The starting design is an 85-residue helical minibinder that lays its third helix across an SMI1/KNR4 family protein from Gammaproteobacteria, with its first helix touching alongside. All structures and binding effects described here are computed predictions, not laboratory measurements.

Target sequence: MGFKISRSQALIDVISQFPIAEHPIQEFEDYKRECIEYDDVPAPAIHIQLAHPAHFDTIGRDKLMERPVEARGEELHHVHIWQEGCCWEDEDGLLVQWASTSDSYVVYSYFIDRDKDHHFYVIDYCDDQAHALIEDKQQVAEWTRQAQEFRIQNI

Starting binder: SRELIRQLTDIVDQFVAQDREARRRGYYIEGDRRAFRRLFDRVEALGREYADYLADPRNRRMSLAWAFVRHRVRRRLERAERALQ

The binder's Met62, Ala65 and Phe68 cover a surface formed by the target's Ile20, His23, Pro24, Thr58 and Ile81. On either side, binder arginines form salt bridges with the target's Glu27, Asp57, Glu89, Asp127 and Asp128. Each step below alters the binder and is compared with the parent sequence, meaning the best design so far.

Problem: Phe68 rests against the target's His23, Pro24, Thr58 and Ile81. What does changing Phe68 to Tyr do?

Solution: Predicted affinity rises, and Tyr68 joins the parent sequence. The ring keeps its neighbors and adds a hydrogen bond to target Thr58. A ring with a polar group probably suits this partly polar surface.

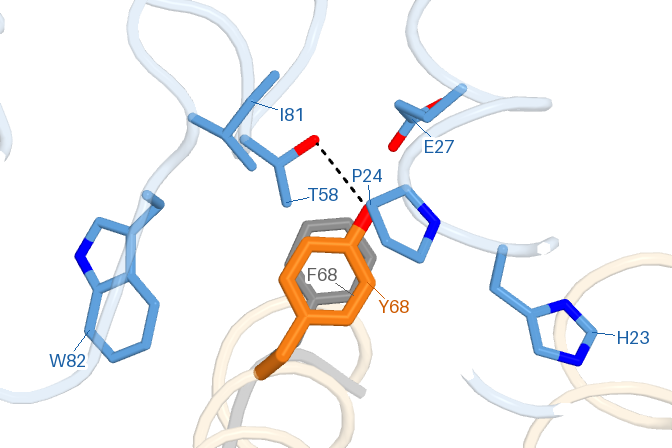
Phe68 to Tyr, with the old side chain gray, the new one orange, and target residues including Pro24 and Thr58 blue. Here and below, any dashes link polar atoms that lie close in one sampled model; only those that persist from model to model count as bonds in the text.

Problem: Ser63 hydrogen-bonds to the target's Glu84. How does Ser63 to Phe fare?

Solution: Predicted affinity is about the same, so serine stays. The phenyl ring leans on Glu84, perhaps making up for the lost hydrogen bond.

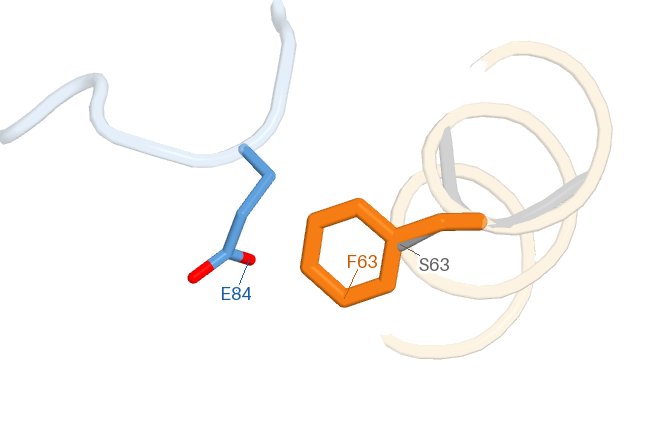
Ser63 to Phe beside target Glu84.

Problem: Ala67, on the third helix, also touches target Glu84. What follows from Ala67 to Val?

Solution: The variant is predicted to bind far worse and is dropped. It cannot be placed reliably on the target, so its contacts are unknown. Valine may be too wide for this spot.

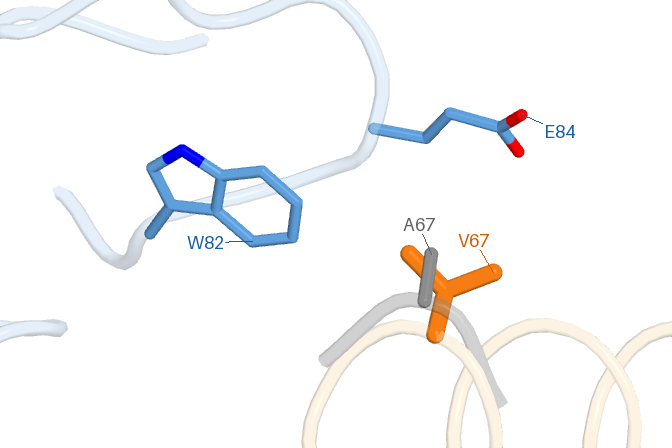
Ala67 to Val near target Trp82 and Glu84.

Problem: At the same spot against target Glu84, what about Ala67 to Thr?

Solution: The calculation disfavors it, and alanine remains. Threonine contacts the target's Trp82 as well as Glu84. Like valine, though, it branches right next to the backbone, which may crowd the interface or strain the helix.

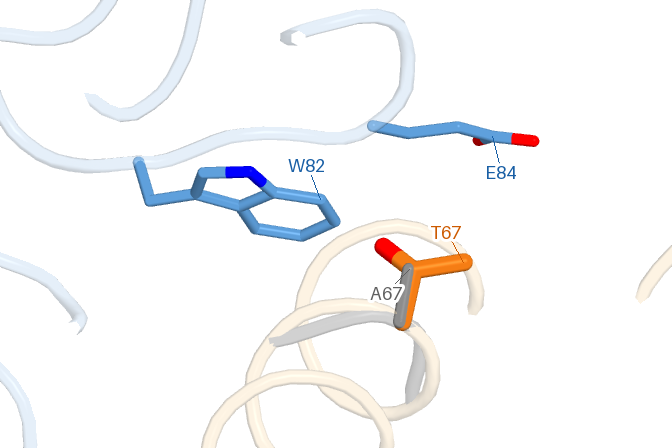
Ala67 to Thr near target Trp82 and Glu84.

Problem: Val12, on the first helix, meets the target's His23. What is the effect of Val12 to Phe?

Solution: Predicted affinity falls, so the parent sequence stands. Phenylalanine still reaches only His23, suggesting that the rigid ring adds bulk this site cannot use.

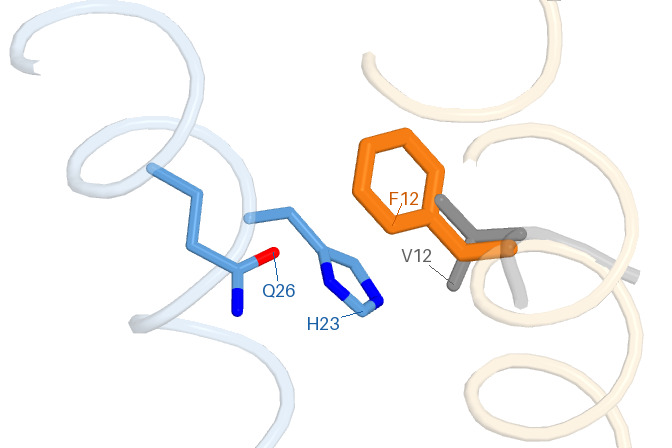
Val12 to Phe with target His23 and Gln26.

Problem: The binder's Arg20 forms a salt bridge with target Asp30, while its Tyr68 hydrogen-bonds to target Thr58. What happens with Arg20 to Tyr and Tyr68 to His together?

Solution: The pair is about level by the score and is not kept. Tyr20 finds no lasting partner, and His68 touches the target's Pro24 and Thr58 without the hydrogen bond. A smaller polar ring may serve here, although the two effects cannot be separated.

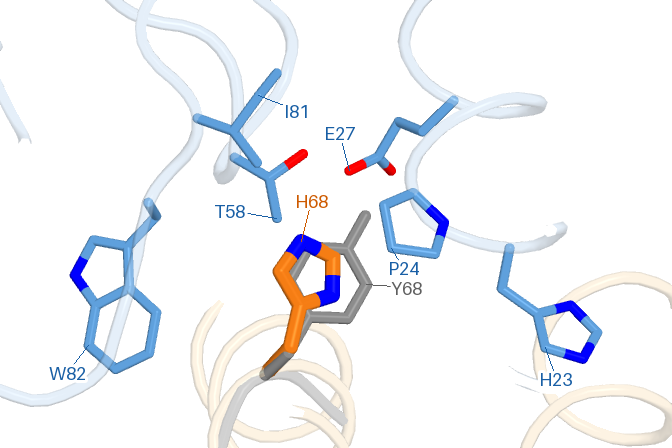
Tyr68 to His among target His23, Pro24, Thr58 and Ile81.

Problem: Ile5, early in the first helix, only grazes the target's Ile20. How does Ile5 to Gln compare?

Solution: It is superior by the score and is carried forward. Glutamine lies against the target's Phe18 and Ile20 and hydrogen-bonds to the Ile20 backbone. The gain could come from these contacts or simply from removing isoleucine's branch near the helix backbone.

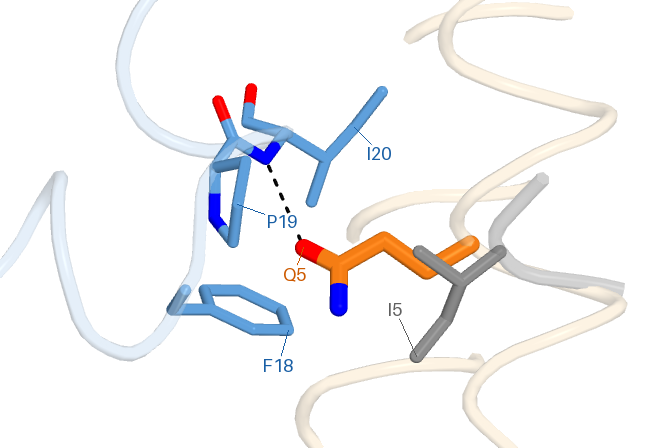
Ile5 to Gln beside target Phe18, Pro19 and Ile20.

Problem: Arg61 touches target Phe18 and pairs with target Asp127. His71 contacts the target's Trp82 and Asp57, hydrogen-bonding to the latter's backbone. What do Arg61 to Trp and His71 to Met do together?

Solution: Predicted affinity is much lower, and both are discarded. The binder shifts, setting Trp61 against the target's Val14, Phe18, Ala21 and Tyr125, and Met71 against its Asp57, Thr58 and Trp82. Losing the salt bridge and the hydrogen bond may outweigh the added nonpolar contact, but neither substitution can be blamed alone.

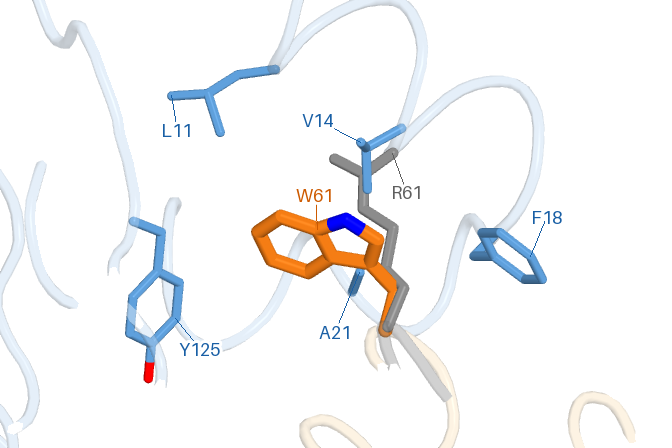
Arg61 to Trp near target Val14, Phe18 and Tyr125, with the old binder overlaid on the new pose.

Problem: Gln5 touches target Phe18 and bonds to the backbone of target Ile20. What comes of Gln5 to Trp?

Solution: The calculation strongly disfavors it, so glutamine stays. Tryptophan sits on the target's Pro19 and Ile20 with no hydrogen bond, and both it and binder Met62 are out of contact with target Phe18. The indole is probably too large here.

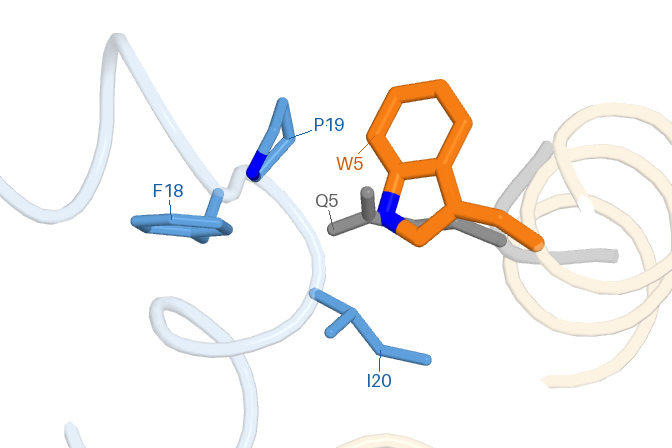
Gln5 to Trp beside target Phe18, Pro19 and Ile20.

Problem: His71, on the third helix, lies against the target's Asp57 and Trp82 and bonds to the Asp57 backbone. What does His71 to Tyr do?

Solution: Predicted affinity holds roughly steady, and the parent sequence keeps histidine. Tyrosine preserves the hydrogen bond and also reaches target Thr58. Nearby, target Glu89 pairs with binder Arg74 but comes close to binder Glu78, so attraction and repulsion may cancel.

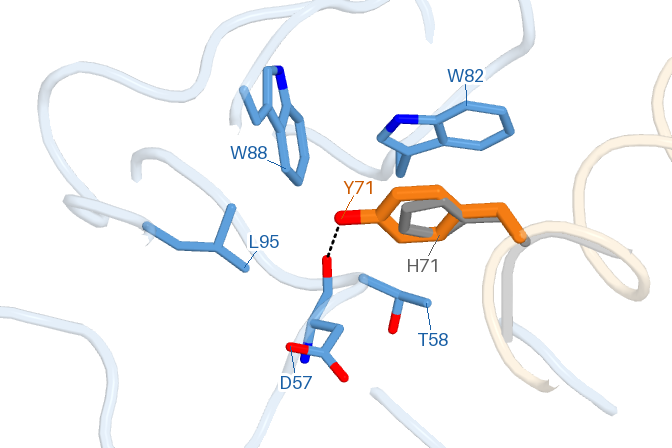
His71 to Tyr among target Asp57, Thr58 and Trp82.

Problem: Val69 meets target Ile20 from the third helix. How does Val69 to Tyr turn out?

Solution: Predicted affinity falls sharply, and valine is retained. Tyrosine contacts the target's Ile20 and His23 and hydrogen-bonds to the Ile20 backbone, while binder Gln5 loses its own bond there. The large ring seems to intrude on space that the first helix uses.

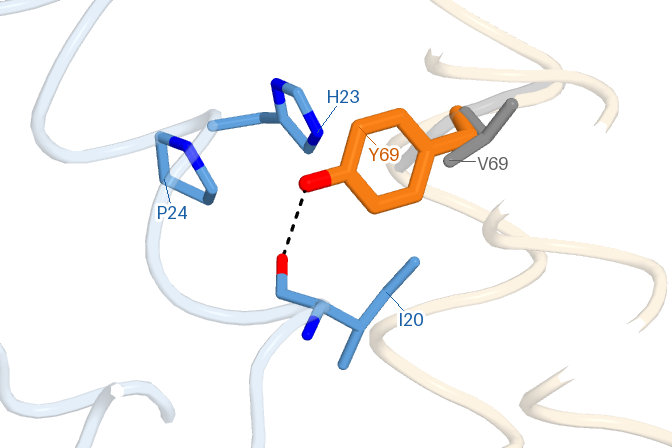
Val69 to Tyr with target Ile20, His23 and Pro24.

Problem: Tyr68 covers the target's Pro24, Thr58 and Ile81, with a hydrogen bond to Thr58. What follows from Tyr68 to Gly?

Solution: The variant is inferior by the score, so tyrosine stays. Glycine merely brushes target Trp82. Removing the ring likely leaves a gap in the interface, and glycine also tends to loosen helices.

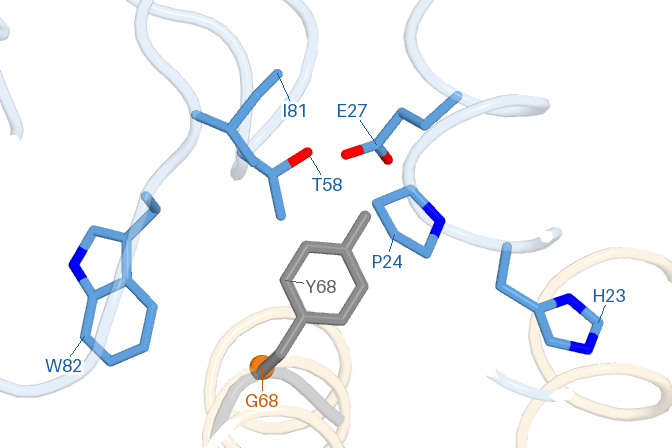
Tyr68 to Gly near target Pro24, Thr58, Ile81 and Trp82.

Problem: Val12 touches target His23, and His71 sits against the target's Asp57 and Trp82. How do Val12 to Met and His71 to Tyr fare together?

Solution: The calculation favors the pair, and both enter the parent sequence. Met12 spans the target's Ile20 and His23, while Tyr71 again keeps the backbone hydrogen bond and adds target Thr58. Since Tyr71 alone makes little difference, the gain probably comes from methionine, by itself or in concert with the tyrosine. Its flexible chain may settle where phenylalanine's ring cannot.

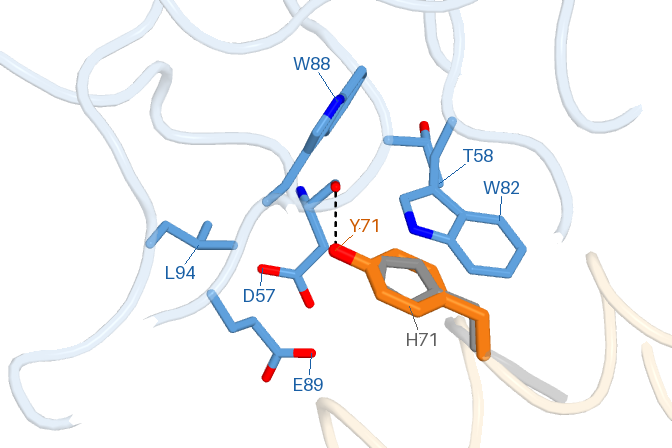
His71 to Tyr with target Asp57, Thr58, Trp82 and Glu89.

Problem: Arg61 rests on target Phe18 and forms a salt bridge with target Asp127. What is the effect of Arg61 to Tyr?

Solution: The design is predicted to bind worse, and arginine remains. Tyrosine touches the target's Phe18 and Ile20 but offers Asp127 no positive charge. Together with the tryptophan variant, this suggests that the salt bridge is worth more here than a ring.

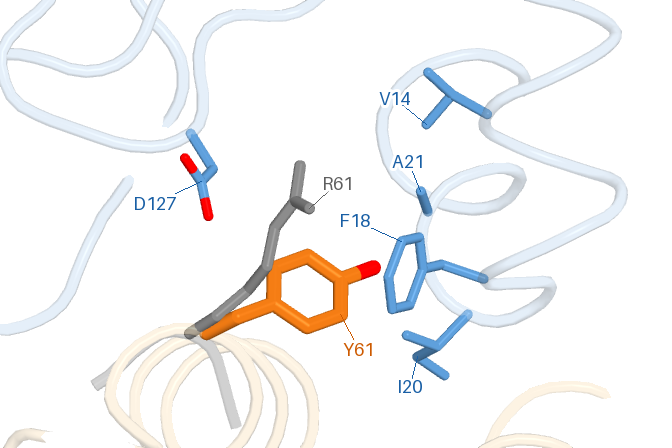
Arg61 to Tyr near target Phe18, Ile20 and Asp127.

Problem: Gln5 contacts the target's Phe18 and Ile20, while binder Thr9 skims the target's Ile20 and His23. What happens with Gln5 to Leu and Thr9 to Val?

Solution: The calculation has no clear preference, so neither is kept. Leu5 retains both neighbors without the hydrogen bond, and Val9 meets the target's Pro19 and Ile20. Either the added nonpolar contact compensates or that bond matters little.

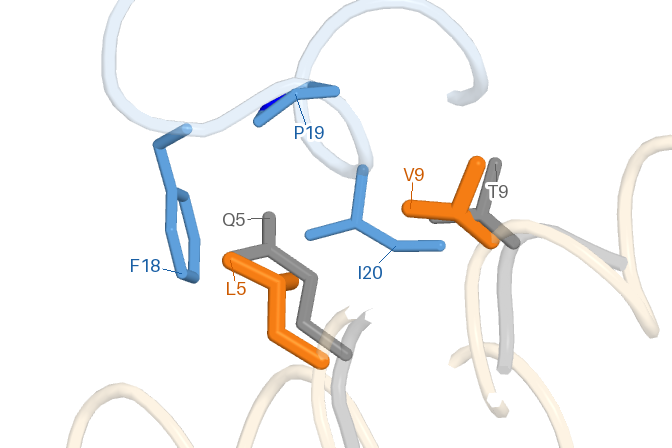
Gln5 to Leu and Thr9 to Val beside target Phe18, Pro19 and Ile20.

Problem: Arg72, on the third helix, pairs with target Glu27 and touches target Thr58. How does Arg72 to Glu compare?

Solution: Predicted affinity is lower, and the substitution is set aside. Glutamate still touches Thr58 but brings a negative charge near the target's Glu27 and Asp57, likely turning attraction into repulsion.

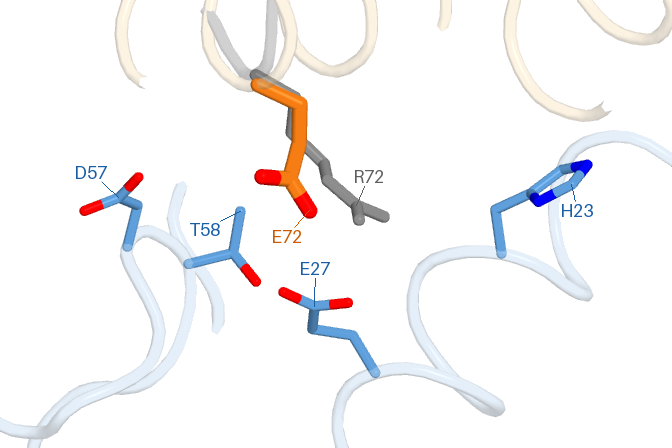
Arg72 to Glu among target Glu27, Asp57 and Thr58.

Problem: Gln5 lies on the target's Phe18 and Ile20, bonding to the latter's backbone. What comes of Gln5 to Ala?

Solution: Predicted affinity is essentially unchanged, and glutamine stays. Alanine makes no persistent contact with the target, so glutamine's contacts appear dispensable in this design. The earlier gain may owe more to removing isoleucine.

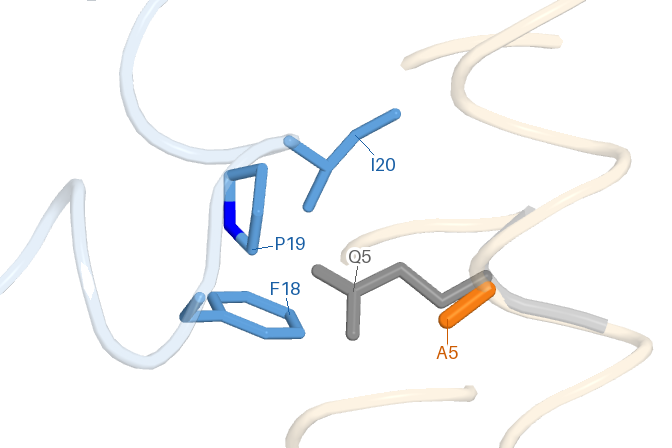
Gln5 to Ala beside target Phe18, Pro19 and Ile20.

Problem: Leu8, on the first helix, makes glancing contact with target Ile20. What does Leu8 to Val do?

Solution: The result is about even by the score, leaving leucine in place. Valine settles against target Ile20, while the binder's Met12 and Val69 lose touch with it. Contact seems to be redistributed with no net benefit.

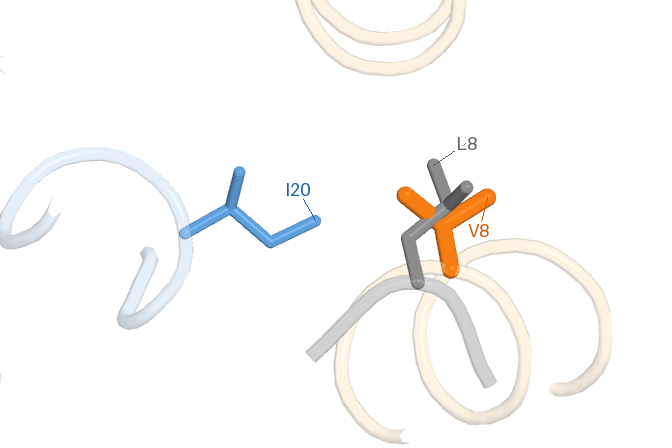
Leu8 to Val next to target Ile20.

Problem: Leu8 grazes target Ile20, and Met12 reaches the target's Ile20 and His23. How do Leu8 to Val and Met12 to Glu turn out together?

Solution: Predicted affinity falls, and neither is adopted. Val8 again meets target Ile20, while Glu12 hydrogen-bonds to target His23 and misses Ile20. Because Val8 alone is about neutral, glutamate is the likely cause, perhaps because its charge is costly beside this acidic target.

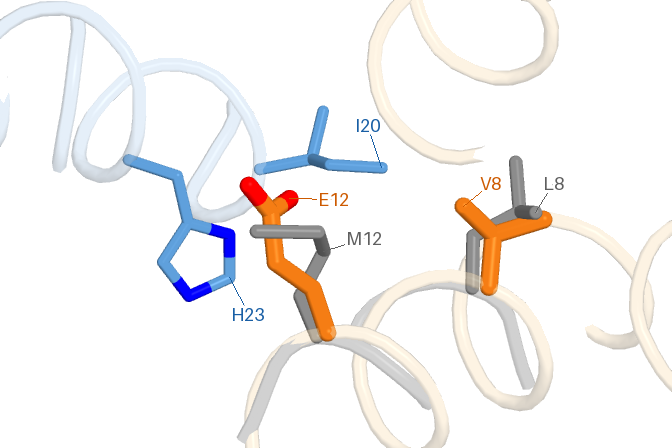
Met12 to Glu and Leu8 to Val with target Ile20 and His23.

The best design of the series carries Ile5 to Gln, Val12 to Met, Phe68 to Tyr and His71 to Tyr. It is predicted to bind far better than the starting design, and its interface is modelled with confidence.

Final binder: SRELQRQLTDIMDQFVAQDREARRRGYYIEGDRRAFRRLFDRVEALGREYADYLADPRNRRMSLAWAYVRYRVRRRLERAERALQ

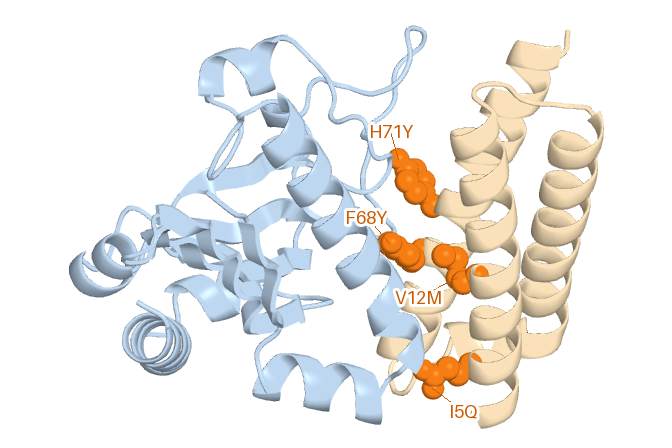
The final complex, with the target pale blue, the binder pale orange, and side chains that differ from the start as orange spheres.

The predictions favor a binder that covers the target's Phe18, Ile20 and His23 with modest or flexible side chains. Methionine suits binder position 12, and valine suits position 69. Position 5 accepts glutamine, alanine or, alongside Val9, leucine. Large rings are disfavored at all three, and glutamate appears unwelcome at 12.

Rings belong instead near the target's Pro24, Thr58 and Trp82, with tyrosine at binder position 68 and tyrosine or histidine at 71, where either can bond to the backbone of target Asp57. Neighboring binder position 67 does best as alanine, without the branching of valine or threonine.

Around this center, the modelled interface matches the target's acidic residues with binder arginines at 60, 61, 72, 74, 75, 76 and 79. Of these, only 61 and 72 are varied, and at both the predictions favor keeping the positive charge, avoiding a ring at 61 and an acid at 72.